The target is a bacterial protein containing a PIN domain, a fold commonly found in ribonucleases. Its site combines exposed strands with a largely hydrophobic helical surface, and the binder is a 65-residue minibinder with one strand and two helices.

Target sequence: MLDTSTLVSAALRPDSIPYQALHAALRYCEVCASQETLAELKKVMGRAKFRAYLSDELRREFVAMVEGHVRLYPVRDEECFADHPACRDPKDNQFLALAYAAEADAVVSSDEDLLVLDPWGEVRILGSAAFLEALQQR

Starting binder: RRRRMKVLLVGPDGGDNILSSFIWFFQFFVVAIRRRARKSADKERVKELARRFRRAFEAFLRAAQ

The predicted pose of the binder on its target:
């Protein structure tokens, strides 16, 4: 029987659907971020479990890598929730506010609390496989 | 001619599924580093960074069992 690390390592293959979605997004799309979503990423990277395995230097390099591959949009307020539903998990509302501010076409996520909101106005909320299908249909 | 799609990539929550979060970070890193390494004048630094990240990820996987 394969252990957990072997099974997870297999999921990192370049032909996996999540890998393909990330590659397609970074190669063929404009990937959007805000100061708030970048701050959340930094907060997650700073949790003890990640610090146990990633040095401060590696975490800084990862953040720099993300910043070099995204376009920043200002998000001034959350007025979008006057006309659009908010996410059940409040931490995810920053992604919806960004999608509204940037006039994004899609949010790519595996989070069920976000996925159930699809379609969110003009914004699609898609898992990796559905995102790849949508990109191919363009 | 046709404008590129604007997309958001929702990364890991971190709190509820630490394994999924680490996998996502590594996948993102691998994709991004390969794109950067194609043009980088400091390819050896980029390769070393990738090796350090891989080692950290492998250590995490062993601990997660």
């Amino acid at each position: 029987m394969l252990d957990t690390s072997t099974l997870v390592s297999a999921a990192l293959r370049p032909d996996s659907i999540p890998y393909q979605a990330l590659h397609a997004a970074l190669r063929y799309c404009e990937v959007c971020a805000s100061q708030e979503t970048l701050a959340e990423l930094k907060k997650v990277m700073g949790r003890a479990k990640f610090r146990a395995y990633l040095s401060d230097e590696l975490r800084r390099e990862f953040v720099a890598m993300v910043e070099g591959h995204v376009r920043l949009y200002p998000v001034r307020d959350e007025e979008c929730f006057a006309d659009h539903p908010a996410c059940r998990d409040p931490k995810d509302n920053q992604f919806l506010a960004l999608a509204y501010a940037a006039e994004a076409d899609a949010v790519v996520s595996s989070d069920e609390d976000l996925l159930v909101l699809d379609p969110w106005g003009e914004v699609r909320i898609l898992g990796s496989a559905a995102f790849l299908e949508a990109l191919q249909q363009r | 001619r046709r404008r590129r799609m604007k997309v958001l990539l929702v990364g890991p929550d971190g709190g509820d599924n630490i394994l999924s979060s680490f996998i996502w970070f590594f996948q993102f890193f691998v994709v991004a580093i390969r794109r950067r390494a194609r043009k980088s004048a400091d390819k050896e630094r980029v390769k070393e960074l990738a090796r350090r990240f891989r080692r950290a990820f492998e250590a995490f996987l062993r601990a997660a069992q």

All structures here are computed, so read every effect on binding as a prediction rather than a measurement. Each variant is built from and compared with the incumbent, the best design so far. Substitutions are always in the binder, and the residues they contact belong to the target.

Does A to L at position 32 favour binding or disfavour it? This first-helix alanine rests against target M65 and H69.

Prediction: Favours it, and this variant becomes the incumbent. Leucine keeps those neighbours and also reaches L26, F62 and V66, probably filling hydrophobic space that alanine leaves empty.

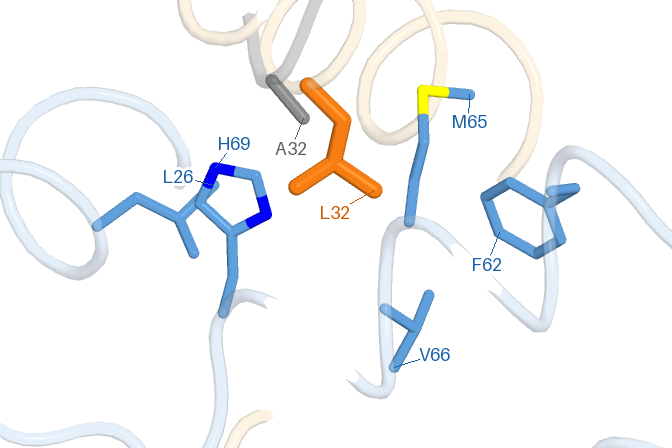
A to L at position 32 beside target L26, F62, M65, V66 and H69, with the old side chain gray, the new one orange and target residues blue. These views use one predicted model apiece and draw its polar contacts as dashes; a bond that most other predictions lack is treated as absent in the text.

Choose one label for Q to L at position 27: beneficial, detrimental, or neutral. This first-helix glutamine hydrogen-bonds to the backbone of target A11 and touches Y19.

Prediction: Detrimental, so the incumbent stays. Leucine meets L12, Y19 and L22, but its side chain cannot hydrogen-bond, and the added packing apparently fails to compensate here.

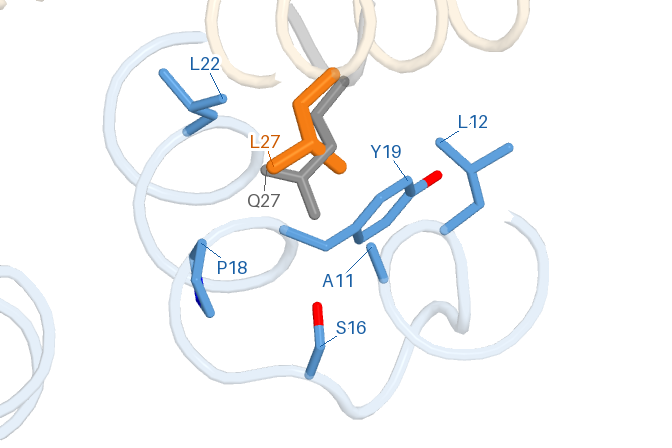
Q to L at position 27, with target A11, L12, Y19 and L22.

Assess whether I to V at position 23 with V to A at position 31 damages binding. In the first helix, the isoleucine grazes target A11, while the valine contacts Y19, L22, H23 and L26.

Prediction: It doesn't; binding is stable, and the incumbent stays. Position 23 still grazes A11, and alanine retains Y19 and L22, perhaps enough for this patch.

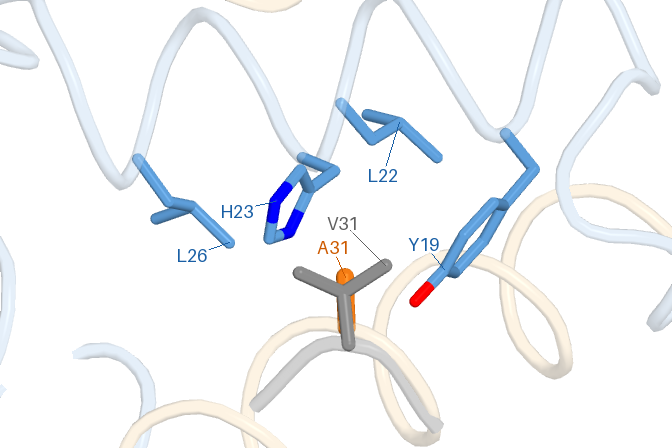
V to A at position 31, with target Y19, L22, H23 and L26.

Is combining G to E at position 14, I to P at position 18 and Q to L at position 27 deleterious? The loop glycine's backbone hydrogen-bonds to target K49, the isoleucine touches K49, and the glutamine engages A11 and Y19.

Prediction: No, it is neutral, and is not adopted. Glutamate forms salt bridges with R47 and K49, and proline's backbone bonds to K49. These may offset the hydrogen bond lost at position 27.

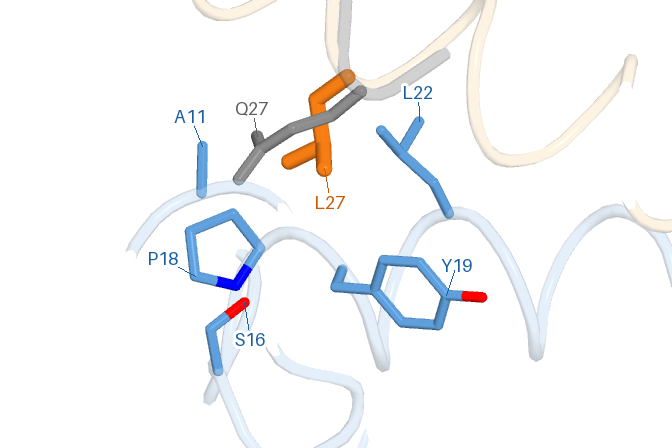
Q to L at position 27, with target A11, P18, Y19 and L22.

Indicate whether G to E at position 14, F to A at position 29 and R to E at position 38 together raise, lower, or preserve binding. The glycine bonds to target K49; in the first helix, the phenylalanine lies against F62 and M65, and the arginine has no steady partner.

Prediction: They raise it, and all are carried forward. Alanine keeps F62, glutamate 14 only brushes K49, and glutamate 38 has no lasting contact. The contacts do not explain the gain or single out one substitution.

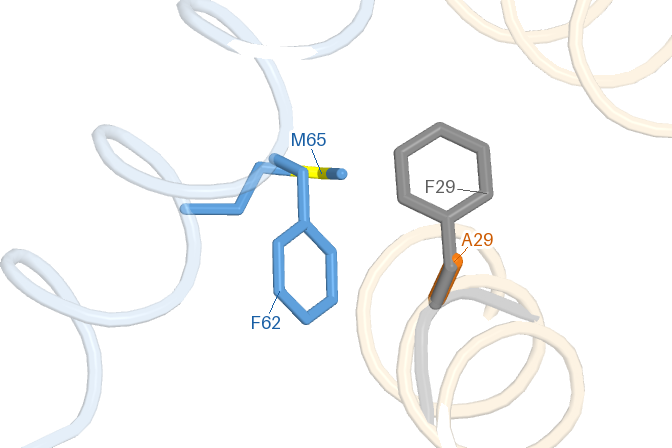
F to A at position 29, with target F62 and M65.

Is it true that L to A at position 9, L to V at position 49 and A to E at position 63 would leave binding unaffected? Strand leucine 9 contacts target A25, V31 and V108; in the second helix, leucine 49 meets E61 and M65, and the alanine meets Y53.

Prediction: No, binding would drop sharply, so the incumbent stays. Valine keeps E61 and glutamate hydrogen-bonds to Y53, but alanine 9 scarcely reaches L22 and V108. A cavity beside the strand is a plausible cause, though untested alone.

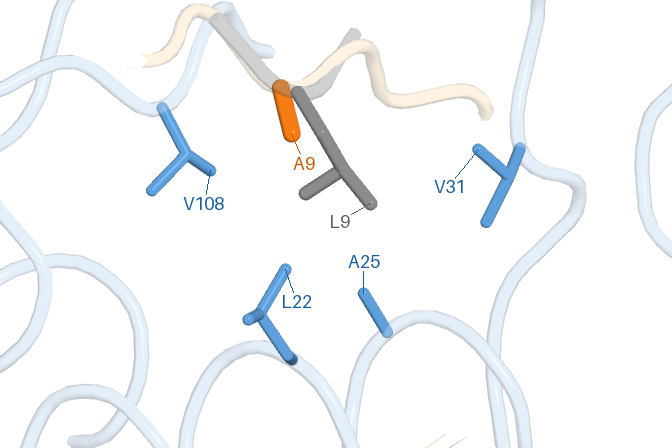
L to A at position 9, with target L22, A25, V31 and V108.

Does I to V at position 23 with L to Y at position 32 favour binding or disfavour it? The isoleucine grazes target A11, and the leucine sits among L26, F62, M65, V66 and H69.

Prediction: Disfavours it strongly, and the pair is dropped. Tyrosine keeps only M65 and H69. Since valine 23 is tolerated in an earlier variant, the likelier problem is a rigid, hydroxyl-bearing ring that fits the pocket poorly.

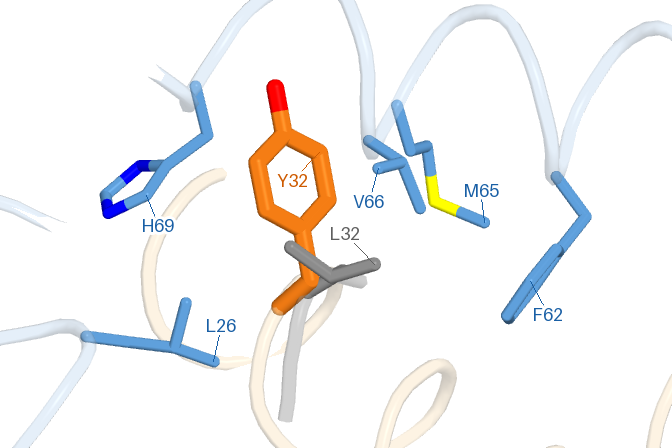
L to Y at position 32, with target L26, F62, M65, V66 and H69.

Choose one label for V to M at position 30 with F to L at position 60: beneficial, detrimental, or neutral. The first-helix valine touches target L12 and Y19, and the second-helix phenylalanine touches Y53.

Prediction: Beneficial, giving a new incumbent. Methionine only skims Y19, while leucine contacts both F50 and Y53, and binder R34 switches its hydrogen bond from Y19 to H23. Leucine may nestle better against the aromatic rings, but its share is not isolated.

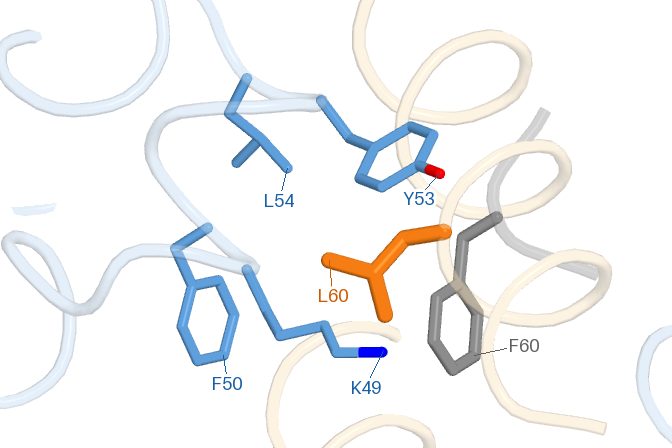
F to L at position 60, with target K49, F50, Y53 and L54.

Assess whether I to P at position 18, F to L at position 25 and S to G at position 40 damage binding. The first-helix phenylalanine contacts target L41, V44, M45, F50 and F62; the isoleucine and the loop serine have no steady partners.

Prediction: They don't; binding improves, and all enter the incumbent. Leucine keeps just F50 and F62, while proline and glycine stay clear of the target. These contacts do not explain the gain; proline near a helix start and glycine in a loop might suit the binder's own fold.

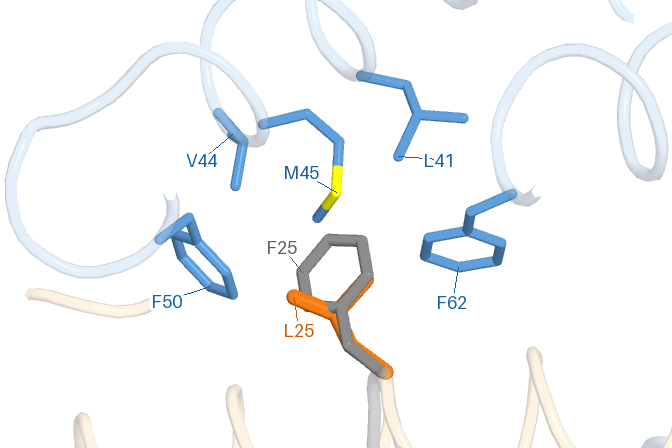
F to L at position 25, with target L41, V44, M45, F50 and F62.

Is L to M at position 32 deleterious to binding? The leucine occupies the pocket of target L26, F62, M65, V66 and H69.

Prediction: No, it is neutral, and leucine stays. Methionine retains all but L26, suggesting that a flexible hydrophobic chain of similar size serves about equally well.

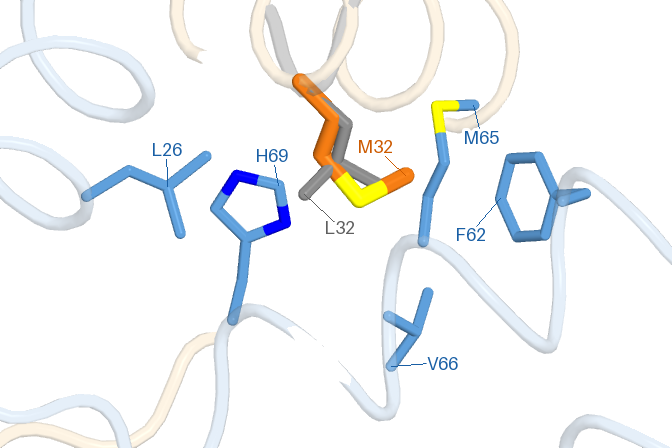
L to M at position 32, with target L26, F62, M65, V66 and H69.

Indicate whether R to P at position 3 with L to I at position 8 raises, lowers, or preserves binding. The loop arginine forms a salt bridge with target D105 and a backbone bond to R138. The strand leucine contacts C32, F95, L98, A99 and V107, pairing its backbone with A106 and V108.

Prediction: Preserves it, leaving the incumbent unchanged. Proline loses the salt bridge and isoleucine trades C32 for A104, but the backbone bonds survive, which may matter more.

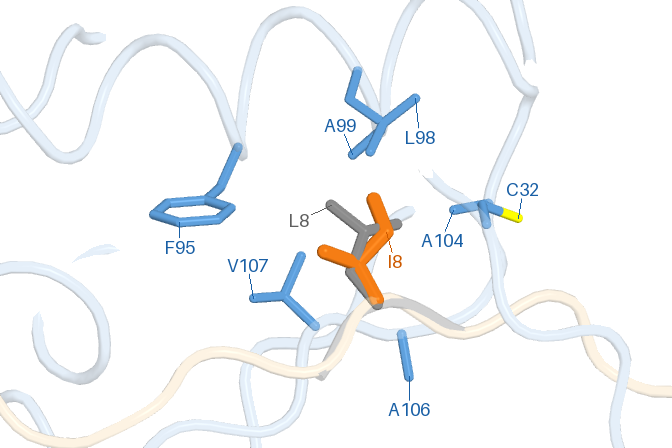
L to I at position 8, with target C32, F95, L98, A99, A104 and V107.

Is it true that R to P at position 3, L to I at position 8 and V to A at position 31 would leave binding unaffected? The arginine engages target D105 and R138, the leucine lies by F95 and L98, and the valine meets Y19, L22, H23 and L26.

Prediction: Yes, essentially unaffected, and none is kept. Proline and isoleucine behave as before, and alanine gives up only L26, again suggesting that position 31 needs little bulk.

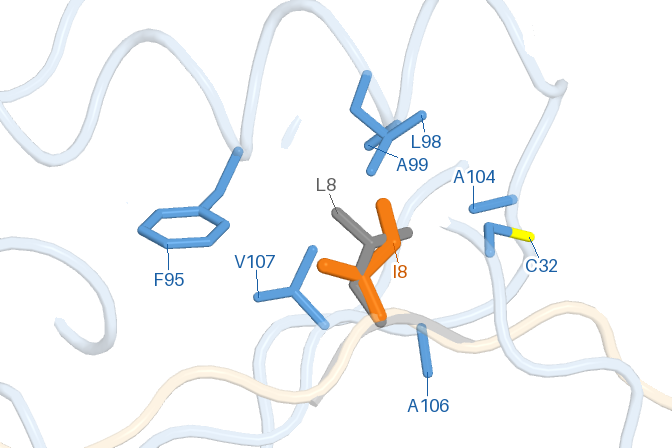
L to I at position 8, with target F95, L98, A99, A106 and V107.

Do V to M at position 7, F to M at position 22 and L to Y at position 49 favour binding or disfavour it? The strand valine contacts target C29, V31 and F131, the first-helix phenylalanine K49 and F50, and the leucine E61.

Prediction: Neither, it seems, so the incumbent stays. Methionine 7 adds A25, A106 and V108, and tyrosine adds L58 and a hydrogen bond to E57, but methionine 22 loses F50. Gains and losses may cancel.

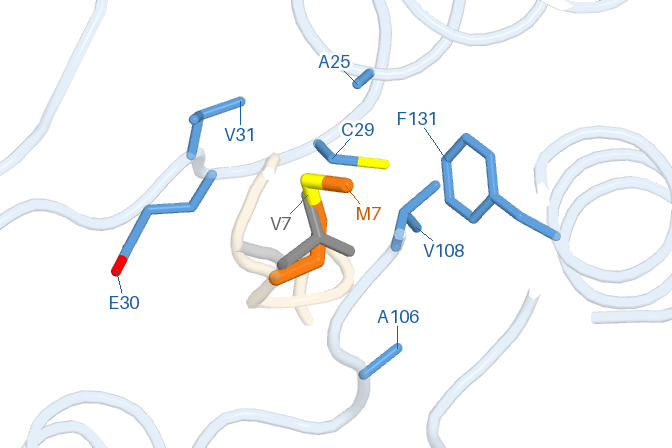
V to M at position 7, with target A25, C29, V31, A106, V108 and F131.

Choose one label for L to M at position 25: beneficial, detrimental, or neutral. The leucine rests on target F50 and F62.

Prediction: Neutral, and leucine stays. Methionine exchanges F50 for L41 while holding F62, apparently an even trade of hydrophobic contacts.

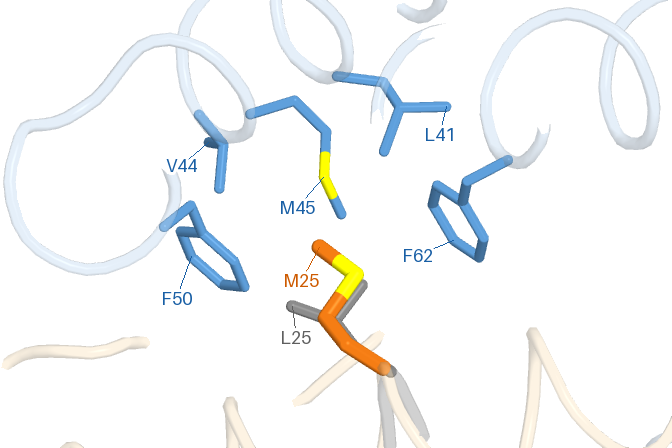
L to M at position 25, with target L41, F50 and F62.

Assess whether E to K at position 14, K to Q at position 39 and L to A at position 49 damage binding. In the incumbent, the glutamate forms salt bridges with target R47 and K49, the first-helix lysine grazes H69, and the leucine touches E61.

Prediction: They don't; binding is stable, and the incumbent stays. Lysine 14 pairs with D92, glutamine hydrogen-bonds to H69, and alanine hardly reaches E61. With both charges nearby on the target, the loop seems able to find a partner either way.

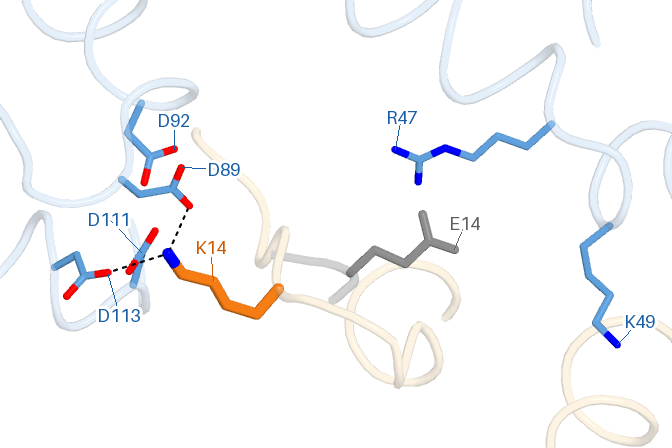
E to K at position 14, with target R47, K49, D89 and D92.

Is combining R to V at position 4, L to Y at position 25 and F to Y at position 26 deleterious? The loop arginine hydrogen-bonds to the backbone of target Y28 and C29; in the first helix, the leucine meets F50 and F62, and the phenylalanine V8 and L12.

Prediction: No, it is neutral, and is not adopted. Valine loses those bonds but touches C29 and E30, tyrosine 25 adds L41, V44 and M45, and tyrosine 26 keeps L12. Position 25 appears to have room for a ring without needing one.

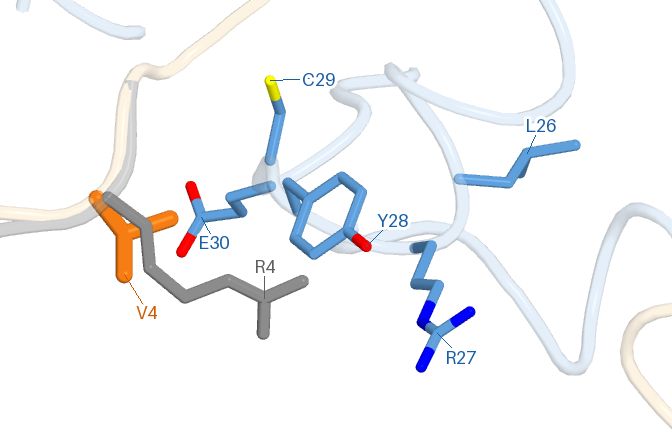
R to V at position 4, with target Y28, C29 and E30.

Indicate whether L to R at position 32, R to M at position 35 and A to F at position 63 raise, lower, or preserve binding. The leucine fills its pocket by target F62 and V66, the first-helix arginine lies against L26 and like-charged R27, and the alanine touches Y53.

Prediction: They lower it, so the incumbent stays. Methionine keeps L26 without the repulsion, and phenylalanine keeps Y53. Arginine 32 bonds to the M65 backbone but loses F62 and V66. A charge probably suits this pocket poorly, though the other substitutions may contribute.

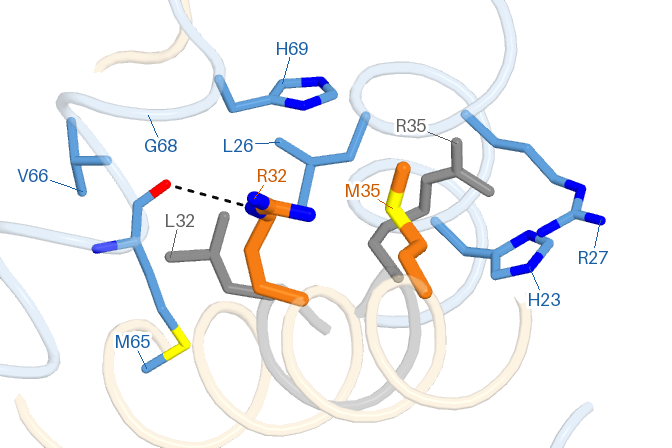
L to R at position 32 and R to M at position 35, with target L26, R27, M65, V66 and H69.

Is it true that R to A at position 2, R to K at position 4 and E to L at position 14 would leave binding unaffected? Arginine 2, near the chain's start, grazes target R138, arginine 4 bonds to Y28 and C29, and the glutamate pairs with R47 and K49.

Prediction: Yes, essentially unaffected, and none is kept. Alanine has no steady partner, lysine rests on Y28 and C29, and leucine on V44 and R47. The lost polar contacts appear replaceable.

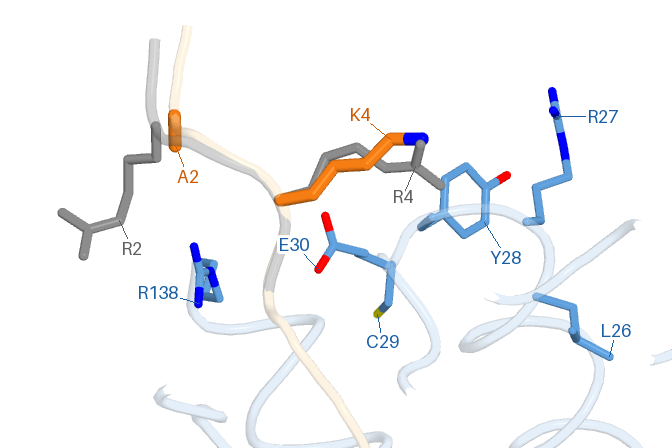
R to K at position 4 and R to A at position 2, with target Y28, C29 and R138.

The best design overall carries E14, P18, L25, A29, M30, L32, E38, G40 and L60. It is predicted to bind far better than the starting design, with a confidently modelled interface.

Final binder: RRRRMKVLLVGPDEGDNPLSSFIWLFQFAMVLIRRRAEKGADKERVKELARRFRRAFEALLRAAQ

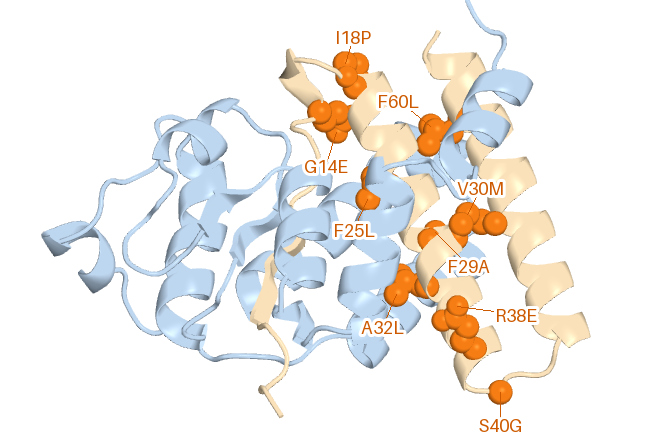
The final complex, with the target pale blue, the binder pale orange and side chains that differ from the start as orange spheres.

The predictions favour a binder whose strand, around positions 5 to 10, pairs backbone to backbone with target E30, C32, A106 and V108. Hydrophobic side chains line it at positions 7 to 10, and leucine 9 is best kept large. In the first helix, the clearest preference is leucine or methionine at position 32, reaching target F62 and V66. Glutamine 27 is worth keeping for its bond to the A11 backbone. Binder F28 and F53, never varied, also cover target F62, while the leucines at positions 25 and 60, each introduced alongside other substitutions, meet F50.

Position 25 accepts several hydrophobic or aromatic shapes, position 31 can be small, and the charges at loop positions 2, 3, 4 and 14 seem negotiable. The predictions argue against alanine at position 32 and a lone switch to leucine at position 27. On less direct evidence from combined substitutions, they also discourage tyrosine or arginine at position 32 and alanine at position 9.